Designing a Minibinder for a HIT Domain Protein

A phenylalanine in an early helix is the only aromatic residue in our site, which is otherwise built mostly from loops. The target is a HIT domain-containing protein from the Microgenomates group, possibly just one domain of it, and the binder has 87 residues. However plausible they look, all the structures and binding effects here are computed, not measured.

The target sequence: MESCVFCKIAAGSLPAEKVYEDDEMIVIPDKNPAAAIHLLFISKSHGEEFHSVDPGKLARMLGKVREKIAELKMAYRVAMNGMGATLVSNHLHIHLLEKVSADRPV

The starting binder: MRDIEEYDDYIELEVDDEEYPNGRSVEEEVRLLKRELEEDEDFKDAELLVLGYDGGYYIAILSDKYSPEELKEKLERFLERFIKKHR

Predicted complex (target, then binder):
Amino acid sequence: MESCVFCKIAAGSLPAEKVYEDDEMIVIPDKNPAAAIHLLFISKSHGEEFHSVDPGKLARMLGKVREKIAELKMAYRVAMNGMGATLVSNHLHIHLLEKVSADRPV
Amino acid sequence: MRDIEEYDDYIELEVDDEEYPNGRSVEEEVRLLKRELEEDEDFKDAELLVLGYDGGYYIAILSDKYSPEELKEKLERFLERFIKKHR
Repeated sequence: MESCVFCKIAAGSLPAEKVYEDDEMIVIPDKNPAAAIHLLFISKSHGEEFHSVDPGKLARMLGKVREKIAELKMAYRVAMNGMGATLVSNHLHIHLLEKVSADRPV
Repeated sequence: MRDIEEYDDYIELEVDDEEYPNGRSVEEEVRLLKRELEEDEDFKDAELLVLGYDGGYYIAILSDKYSPEELKEKLERFLERFIKKHR
């Protein structure tokens, strides 16, 4: 979609630092204040939700999340915001947050 | 340079890789902008994404409260206040 920010990033029309890319996903950092590491694992396809995406694709995306967690060995949170919980409608993305604490709400 | 680009669902605030007032780096400027946007009455409920690239940063700003045109006008006023405050 021409108006979707993640579509623009996936198509290359909005530049972003890509720390990983394959045929199905891109991984970019969300550059937050220095106290937290925040990676976005973004599907290259618009129109997918957690419950509707091909299960094999979802497993491969989560596999990349697992790899990054194993590399960093830090406190982490994995979160996924579906329709209504994010303004980026209908575009599957997974958050990996690092340097988090147990008292942080989801 | 801080430039605003309007799209159907969101606006972009471009922050070029330059030296900012008081010797702030582009990274420091972006962190300050993000923090003050999160505290601002017009933007505290917005969703913000901070995207880095070799020429600087973008802050993508999404809102369900305001049209893109309204959001752009509010961001322009926010930037005027921000620049004055941090000069």

In the starting model, the binder's third strand makes backbone hydrogen bonds with target Glu17, Asp30 and Lys31. A binder loop lies against the target helix around Val5 and Lys8, and the binder's first helix meets target Asn32 and Pro33.

1. With glutamate 12 to aspartate and glutamate 47 to leucine, does the binder hold onto the target as well as before? No, it is predicted to hold less well, and no reliable placement emerges. Binder Glu12 only grazes target Leu14, whereas Glu47 hydrogen-bonds to target Thr86 and the backbone of Leu87. A leucine side chain cannot make those bonds, which is the likelier cause, though the two mutations are not tested apart.

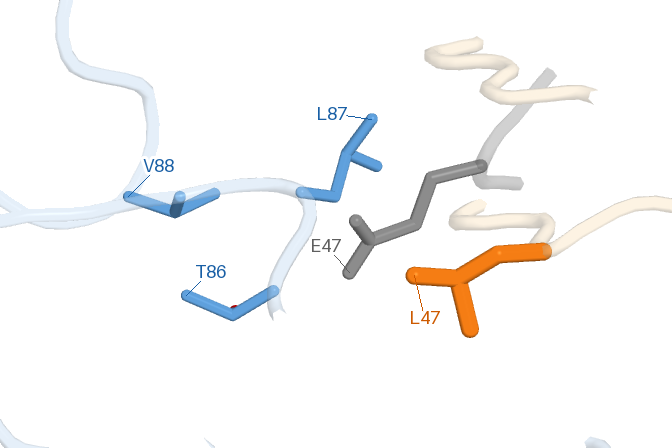
Glutamate 47 to leucine beside target Thr86, Leu87 and Val88, with the old side chain gray, the new one orange and the target's residues blue. Here and below, any dashes link polar atoms that lie close in one sampled model; the text follows the consensus of the predictions, so the two can differ.

2. Would tyrosine 57 to asparagine be worth keeping? No, predicted binding declines, and the binder's position becomes uncertain. Tyr57, on the fourth strand, rests against target Lys31. An aromatic ring is a good partner for the long hydrocarbon stem of a lysine, and a short, polar asparagine probably cannot replace that surface.

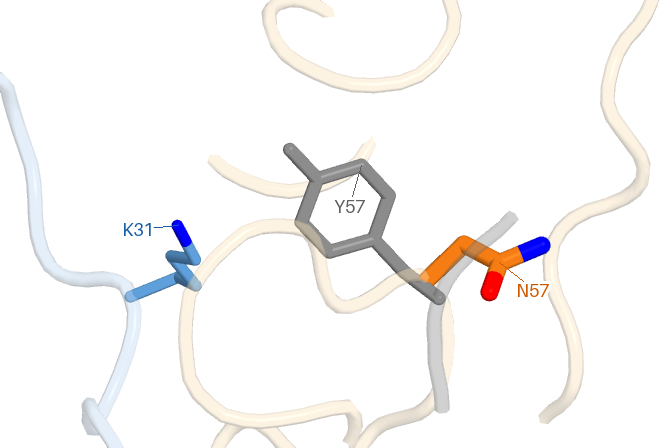
Tyrosine 57 to asparagine near target Lys31, with the variant laid onto the earlier design's pose.

3. What do valine 30 to isoleucine and tyrosine 53 to histidine do to affinity? Nothing meaningful in the prediction, so the starting design remains the running best. Binder position 30, in the first helix, makes no lasting contact with either side chain. On the third strand, His53 lies against target Pro15 as Tyr53 does, suggesting that either flat ring can serve there.

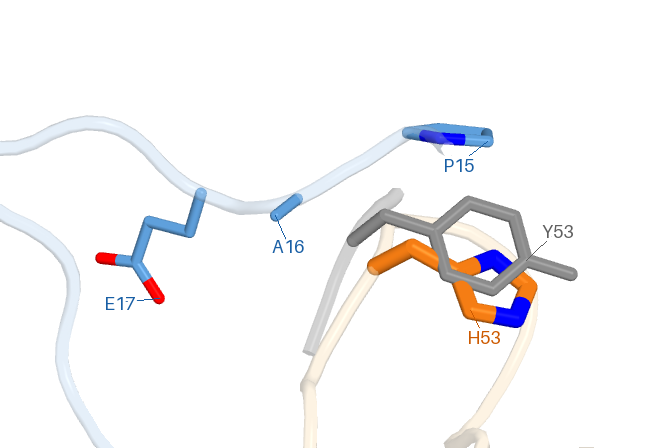
Tyrosine 53 to histidine beside target Pro15, Ala16 and Glu17.

4. Does the tyrosine 58 to leucine variant bind less well than the running best? Yes, it is computed to bind less well, with no dependable arrangement on the target. Tyr58, on the fourth strand, covers target Leu14 and Pro15. Leucine is hydrophobic too, but it is shorter and lacks both the flat face and the hydroxyl, so hydrophobicity alone seems insufficient here.

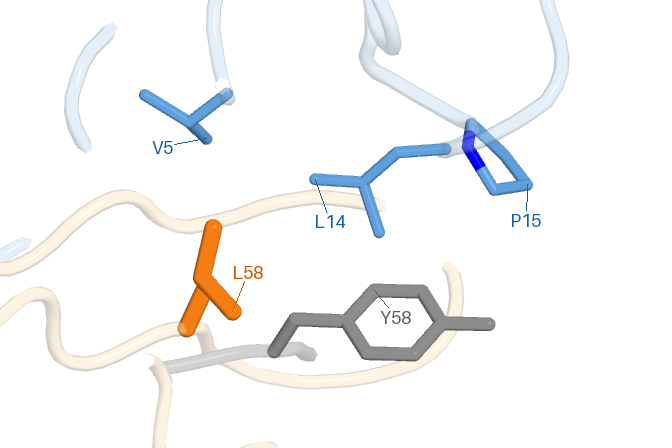
Tyrosine 58 to leucine near target Val5, Leu14 and Pro15.

5. What is the impact of tyrosine 10 to phenylalanine together with valine 50 to phenylalanine? Predicted binding strength increases, and this variant becomes the running best. In the binder's loop, Phe10 keeps tyrosine's contacts with target Val5 and Lys8 and adds Leu14. On the third strand, Phe50 preserves the backbone hydrogen bonds to target Asp30 and Lys31, while its ring extends the contact beyond Lys31 to Asn32 and Pro33. Both rings reach new surface, and this comparison cannot divide the credit.

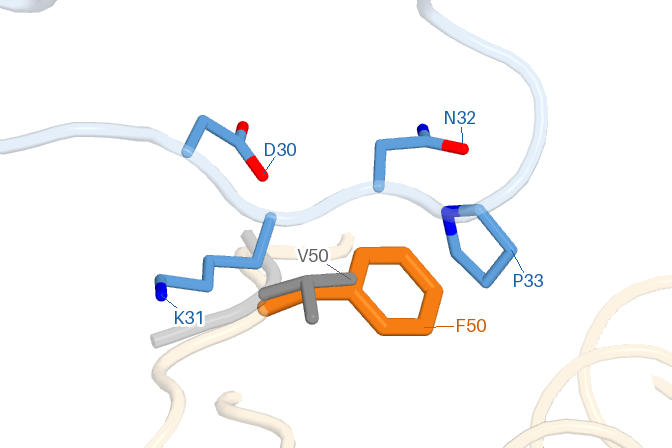
Valine 50 to phenylalanine beside target Asp30, Lys31, Asn32 and Pro33.

6. Is alanine 60 to valine beneficial, detrimental or neutral? Neutral, by the prediction, and it is not carried forward. Ala60, on the fourth strand, only skims target Val5, and the larger valine settles against it. Elsewhere, binder Leu62 gains target Val88 while binder Glu12 loses target Leu14. A closer local fit need not improve the design as a whole.

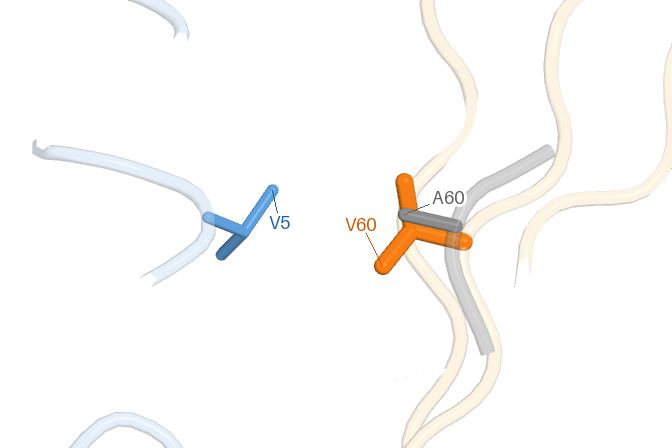
Alanine 60 to valine next to target Val5.

7. After phenylalanine 10 to leucine, does the binder hold on as well as before? No, its predicted hold is far weaker, and the model cannot place it with confidence. Phe10 spans target Val5, Lys8 and Leu14. Leucine keeps the nonpolar character, but its smaller, branched side chain probably cannot bridge all of that surface.

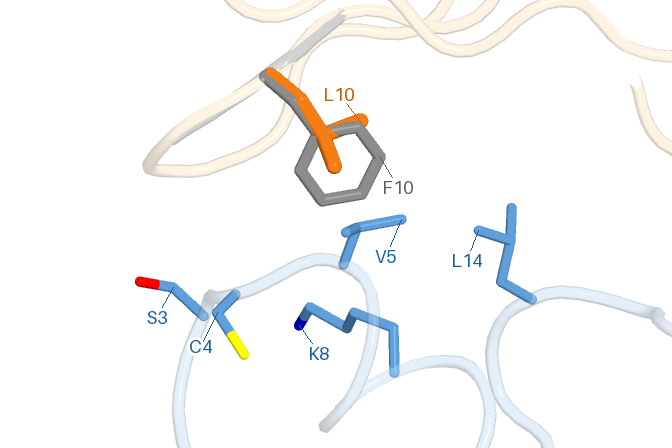
Phenylalanine 10 to leucine near target Ser3, Cys4, Val5, Lys8 and Leu14, with the variant laid onto the earlier design's pose.

8. Would lysine 34 to tyrosine be worth adopting? Yes, computed binding improves, and it joins the running best. Binder Lys34, in the first helix, touches target Asn32 and Pro33, while the tyrosine meets Asn32 and the target's Ala34. Binder Glu27 and Arg31 also gain contacts along this loop, although Phe50 trades target Pro33 for Asp30. A broad, rigid ring plausibly seats the helix better than a flexible lysine does.

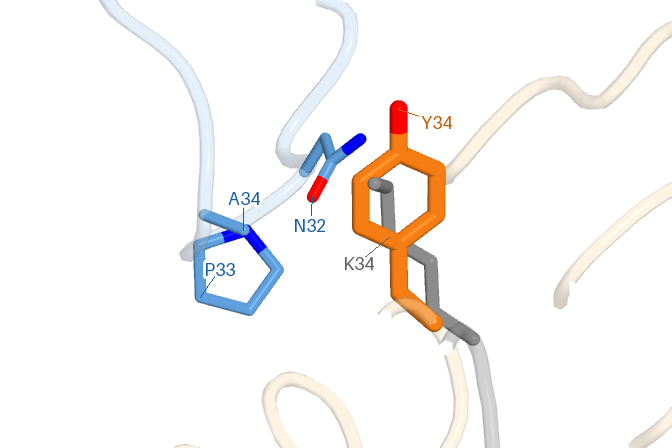
Lysine 34 to tyrosine beside target Asn32, Pro33 and Ala34.

9. What does leucine 49 to isoleucine do to affinity? Modelled affinity holds steady, so leucine stays. From the third strand, Leu49 contacts target Phe6 and Asp30, and isoleucine contacts Phe6 and Val5. The two side chains match in size and hydrophobicity, and either appears to suit the target's aromatic ring.

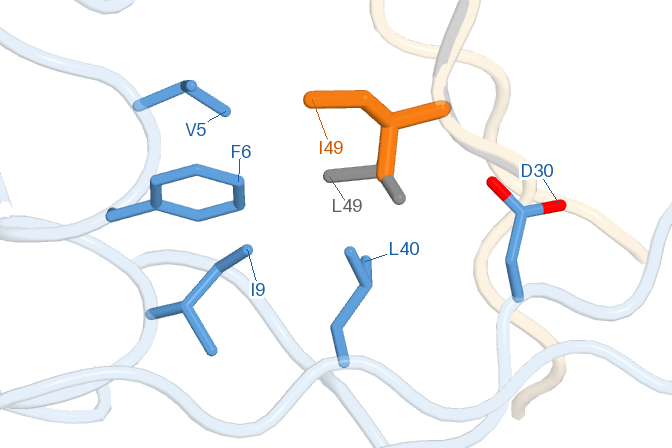
Leucine 49 to isoleucine among target Val5, Phe6, Ile9, Asp30 and Leu40.

10. Does the phenylalanine 10 to tyrosine variant bind less well than the running best? Yes, predicted binding is weaker. The restored tyrosine keeps target Val5 and Lys8 but loses Leu14, just the pattern of the starting design. Its hydroxyl may be unwelcome on this largely nonpolar patch. This reversal isolates position 10, so we can now credit Phe10 with a benefit of its own.

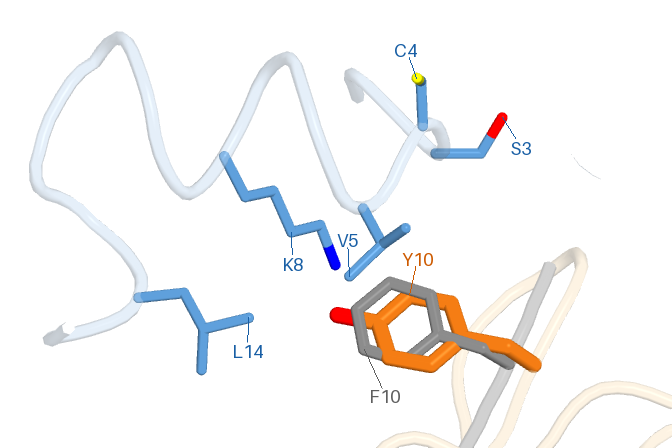
Phenylalanine 10 to tyrosine near target Ser3, Cys4, Val5, Lys8 and Leu14.

11. How does glutamate 12 to threonine affect binding strength? It increases in the prediction, giving a new running best. Yet Glu12, on the second strand, has been resting on target Leu14, and threonine only brushes it. Some contacts elsewhere disappear too, so the contacts do not explain the gain. Threonine's preference for strands, or the removal of a charge beside a leucine, might contribute.

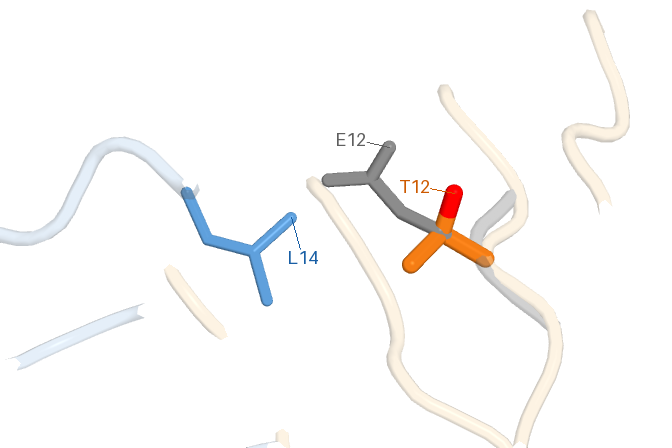
Glutamate 12 to threonine next to target Leu14.

12. Taken together, are methionine 1 to glycine and aspartate 3 to arginine beneficial, detrimental or neutral? Beneficial, as computed, and both enter the running best. Neither the binder's first residue nor position 3, on its first strand, keeps in touch with the target before or after. Any effect is presumably indirect, perhaps through the binder's fold or overall charge, and we cannot assign it to either mutation.

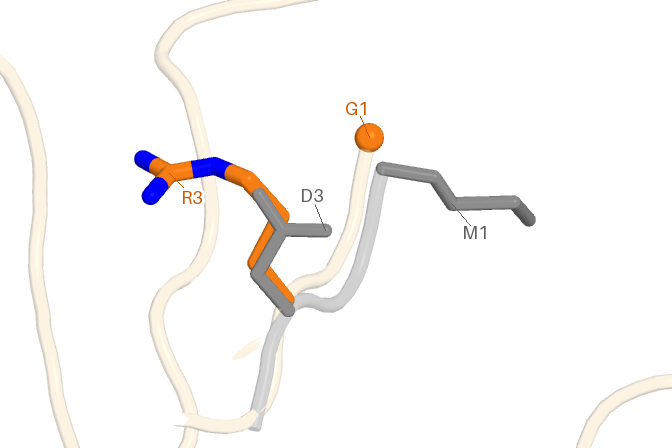
Methionine 1 to glycine and aspartate 3 to arginine, with no target residue close enough to be drawn.

13. Does the leucine 49 to lysine variant keep its hold on the target? No, it is predicted to hold far less well, and no trustworthy bound position is found. In the running best, Leu49 nestles against target Val5 and Phe6. Lysine would bring a charge onto that hydrophobic surface, probably at the cost of stripping away its water. That reading also fits the tolerance for isoleucine.

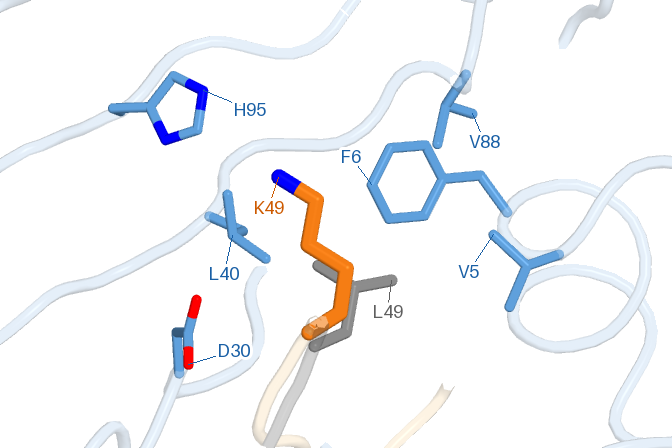
Leucine 49 to lysine among target Val5, Phe6, Asp30, Leu40, Val88 and His95.

14. Would phenylalanine 10 to histidine be worth keeping? No, modelled binding declines sharply. Histidine still touches target Val5 and Lys8 but gives up Leu14. The hydrogen bond from binder Asp9 to target Ser3 also goes, as does the one from the Phe50 backbone to target Asp30. A smaller, polar ring seems to be a poor anchor, and the loosening spreads beyond the loop.

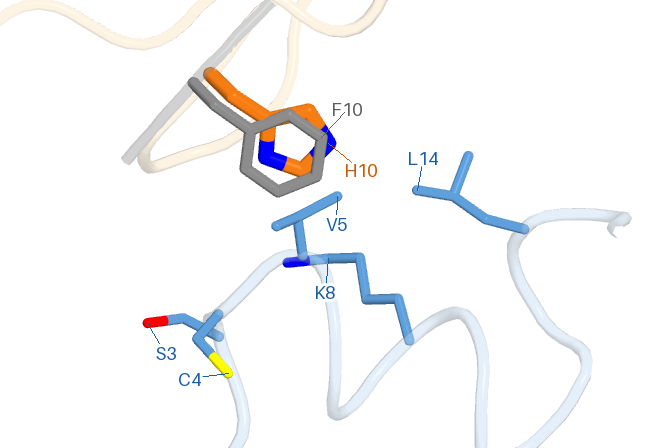
Phenylalanine 10 to histidine near target Ser3, Cys4, Val5, Lys8 and Leu14.

15. What does phenylalanine 10 to tryptophan do to affinity? It lowers predicted affinity by a large margin. Tryptophan retains target Val5, Lys8 and Leu14, adds Cys4, and even hydrogen-bonds to the backbone of Ser3, so the contacts alone do not account for the loss. The bulkier ring may strain the fit. With leucine, tyrosine and histidine also faring worse, the position appears selective for both shape and polarity.

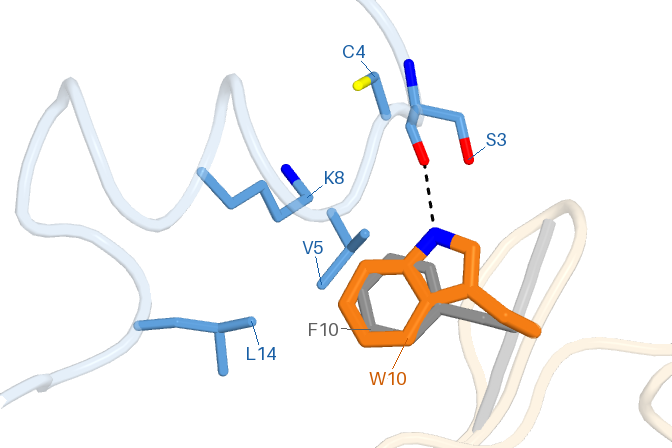
Phenylalanine 10 to tryptophan near target Ser3, Cys4, Val5, Lys8 and Leu14.

16. Does a variant with lysine 44 to arginine and leucine 51 to valine bind less well than the running best? No, it is expected to bind about as well, and neither mutation is retained. Binder position 44 lies in a loop and makes no persistent target contact. On the third strand, Leu51 reaches target Ile28, whereas the shorter valine meets Ala16, and binder Leu49 loses Val5 and Phe6. The interface apparently absorbs this rearrangement.

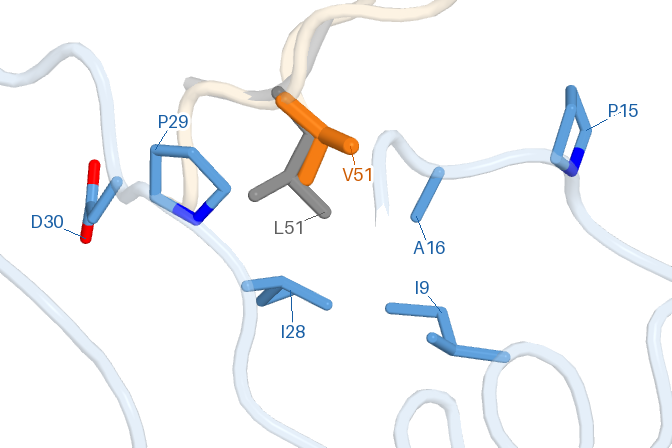
Leucine 51 to valine among target Ile9, Pro15, Ala16, Ile28, Pro29 and Asp30.

17. What is the impact of tyrosine 34 to methionine with aspartate 64 to isoleucine? Predicted binding strength falls steeply, and the running best stands. Binder Tyr34 by now covers target Asn32 and Pro33, while methionine merely grazes Asn32, and other helix contacts with Pro33 shift. In a binder loop, Ile64 touches target Leu87 just as Asp64 does. The lost ring is the more visible explanation, but the mutation at 64 may share the responsibility.

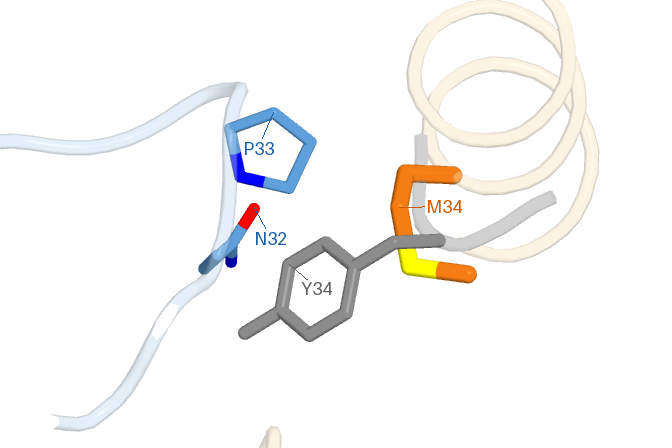
Tyrosine 34 to methionine beside target Asn32 and Pro33.

The best design overall is variant 12, which is predicted to bind far better than the start, with a confidently modelled interface. It carries Gly1, Arg3, Phe10, Thr12, Tyr34 and Phe50.

Its sequence: GRRIEEYDDFITLEVDDEEYPNGRSVEEEVRLLYRELEEDEDFKDAELLFLGYDGGYYIAILSDKYSPEELKEKLERFLERFIKKHR

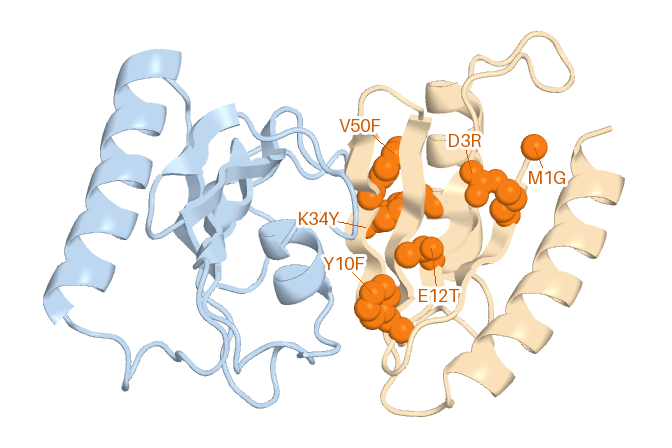
The whole final complex, with the target pale blue, the binder pale orange and the side chains that differ from the start as orange spheres.

So what does this target want from a binder? The predictions favor a strand that hydrogen-bonds through its backbone, at binder positions 50 and 52, to target Asp30, Lys31 and Glu17, with well-fitted side chains around it. They favor phenylalanine at 10, across target Val5, Lys8 and Leu14, and leucine or isoleucine at 49, against target Phe6.

They also favor rings along the target's loops: binder Tyr34 at Asn32 and Pro33, Tyr57 at Lys31, and Tyr58 at Pro15. Phe50 and the hydrogen-bonding Glu47 belong in this picture, though neither is tested alone. Thr12 and the pairing of Gly1 with Arg3 help for reasons the contacts leave open, while positions 51, 53 and 60 tolerate the modest changes tried.

The predictions argue against lysine at 49, against smaller, larger or more polar replacements for Phe10, and against exchanging the interface tyrosines at 34, 57 and 58 for side chains without a ring.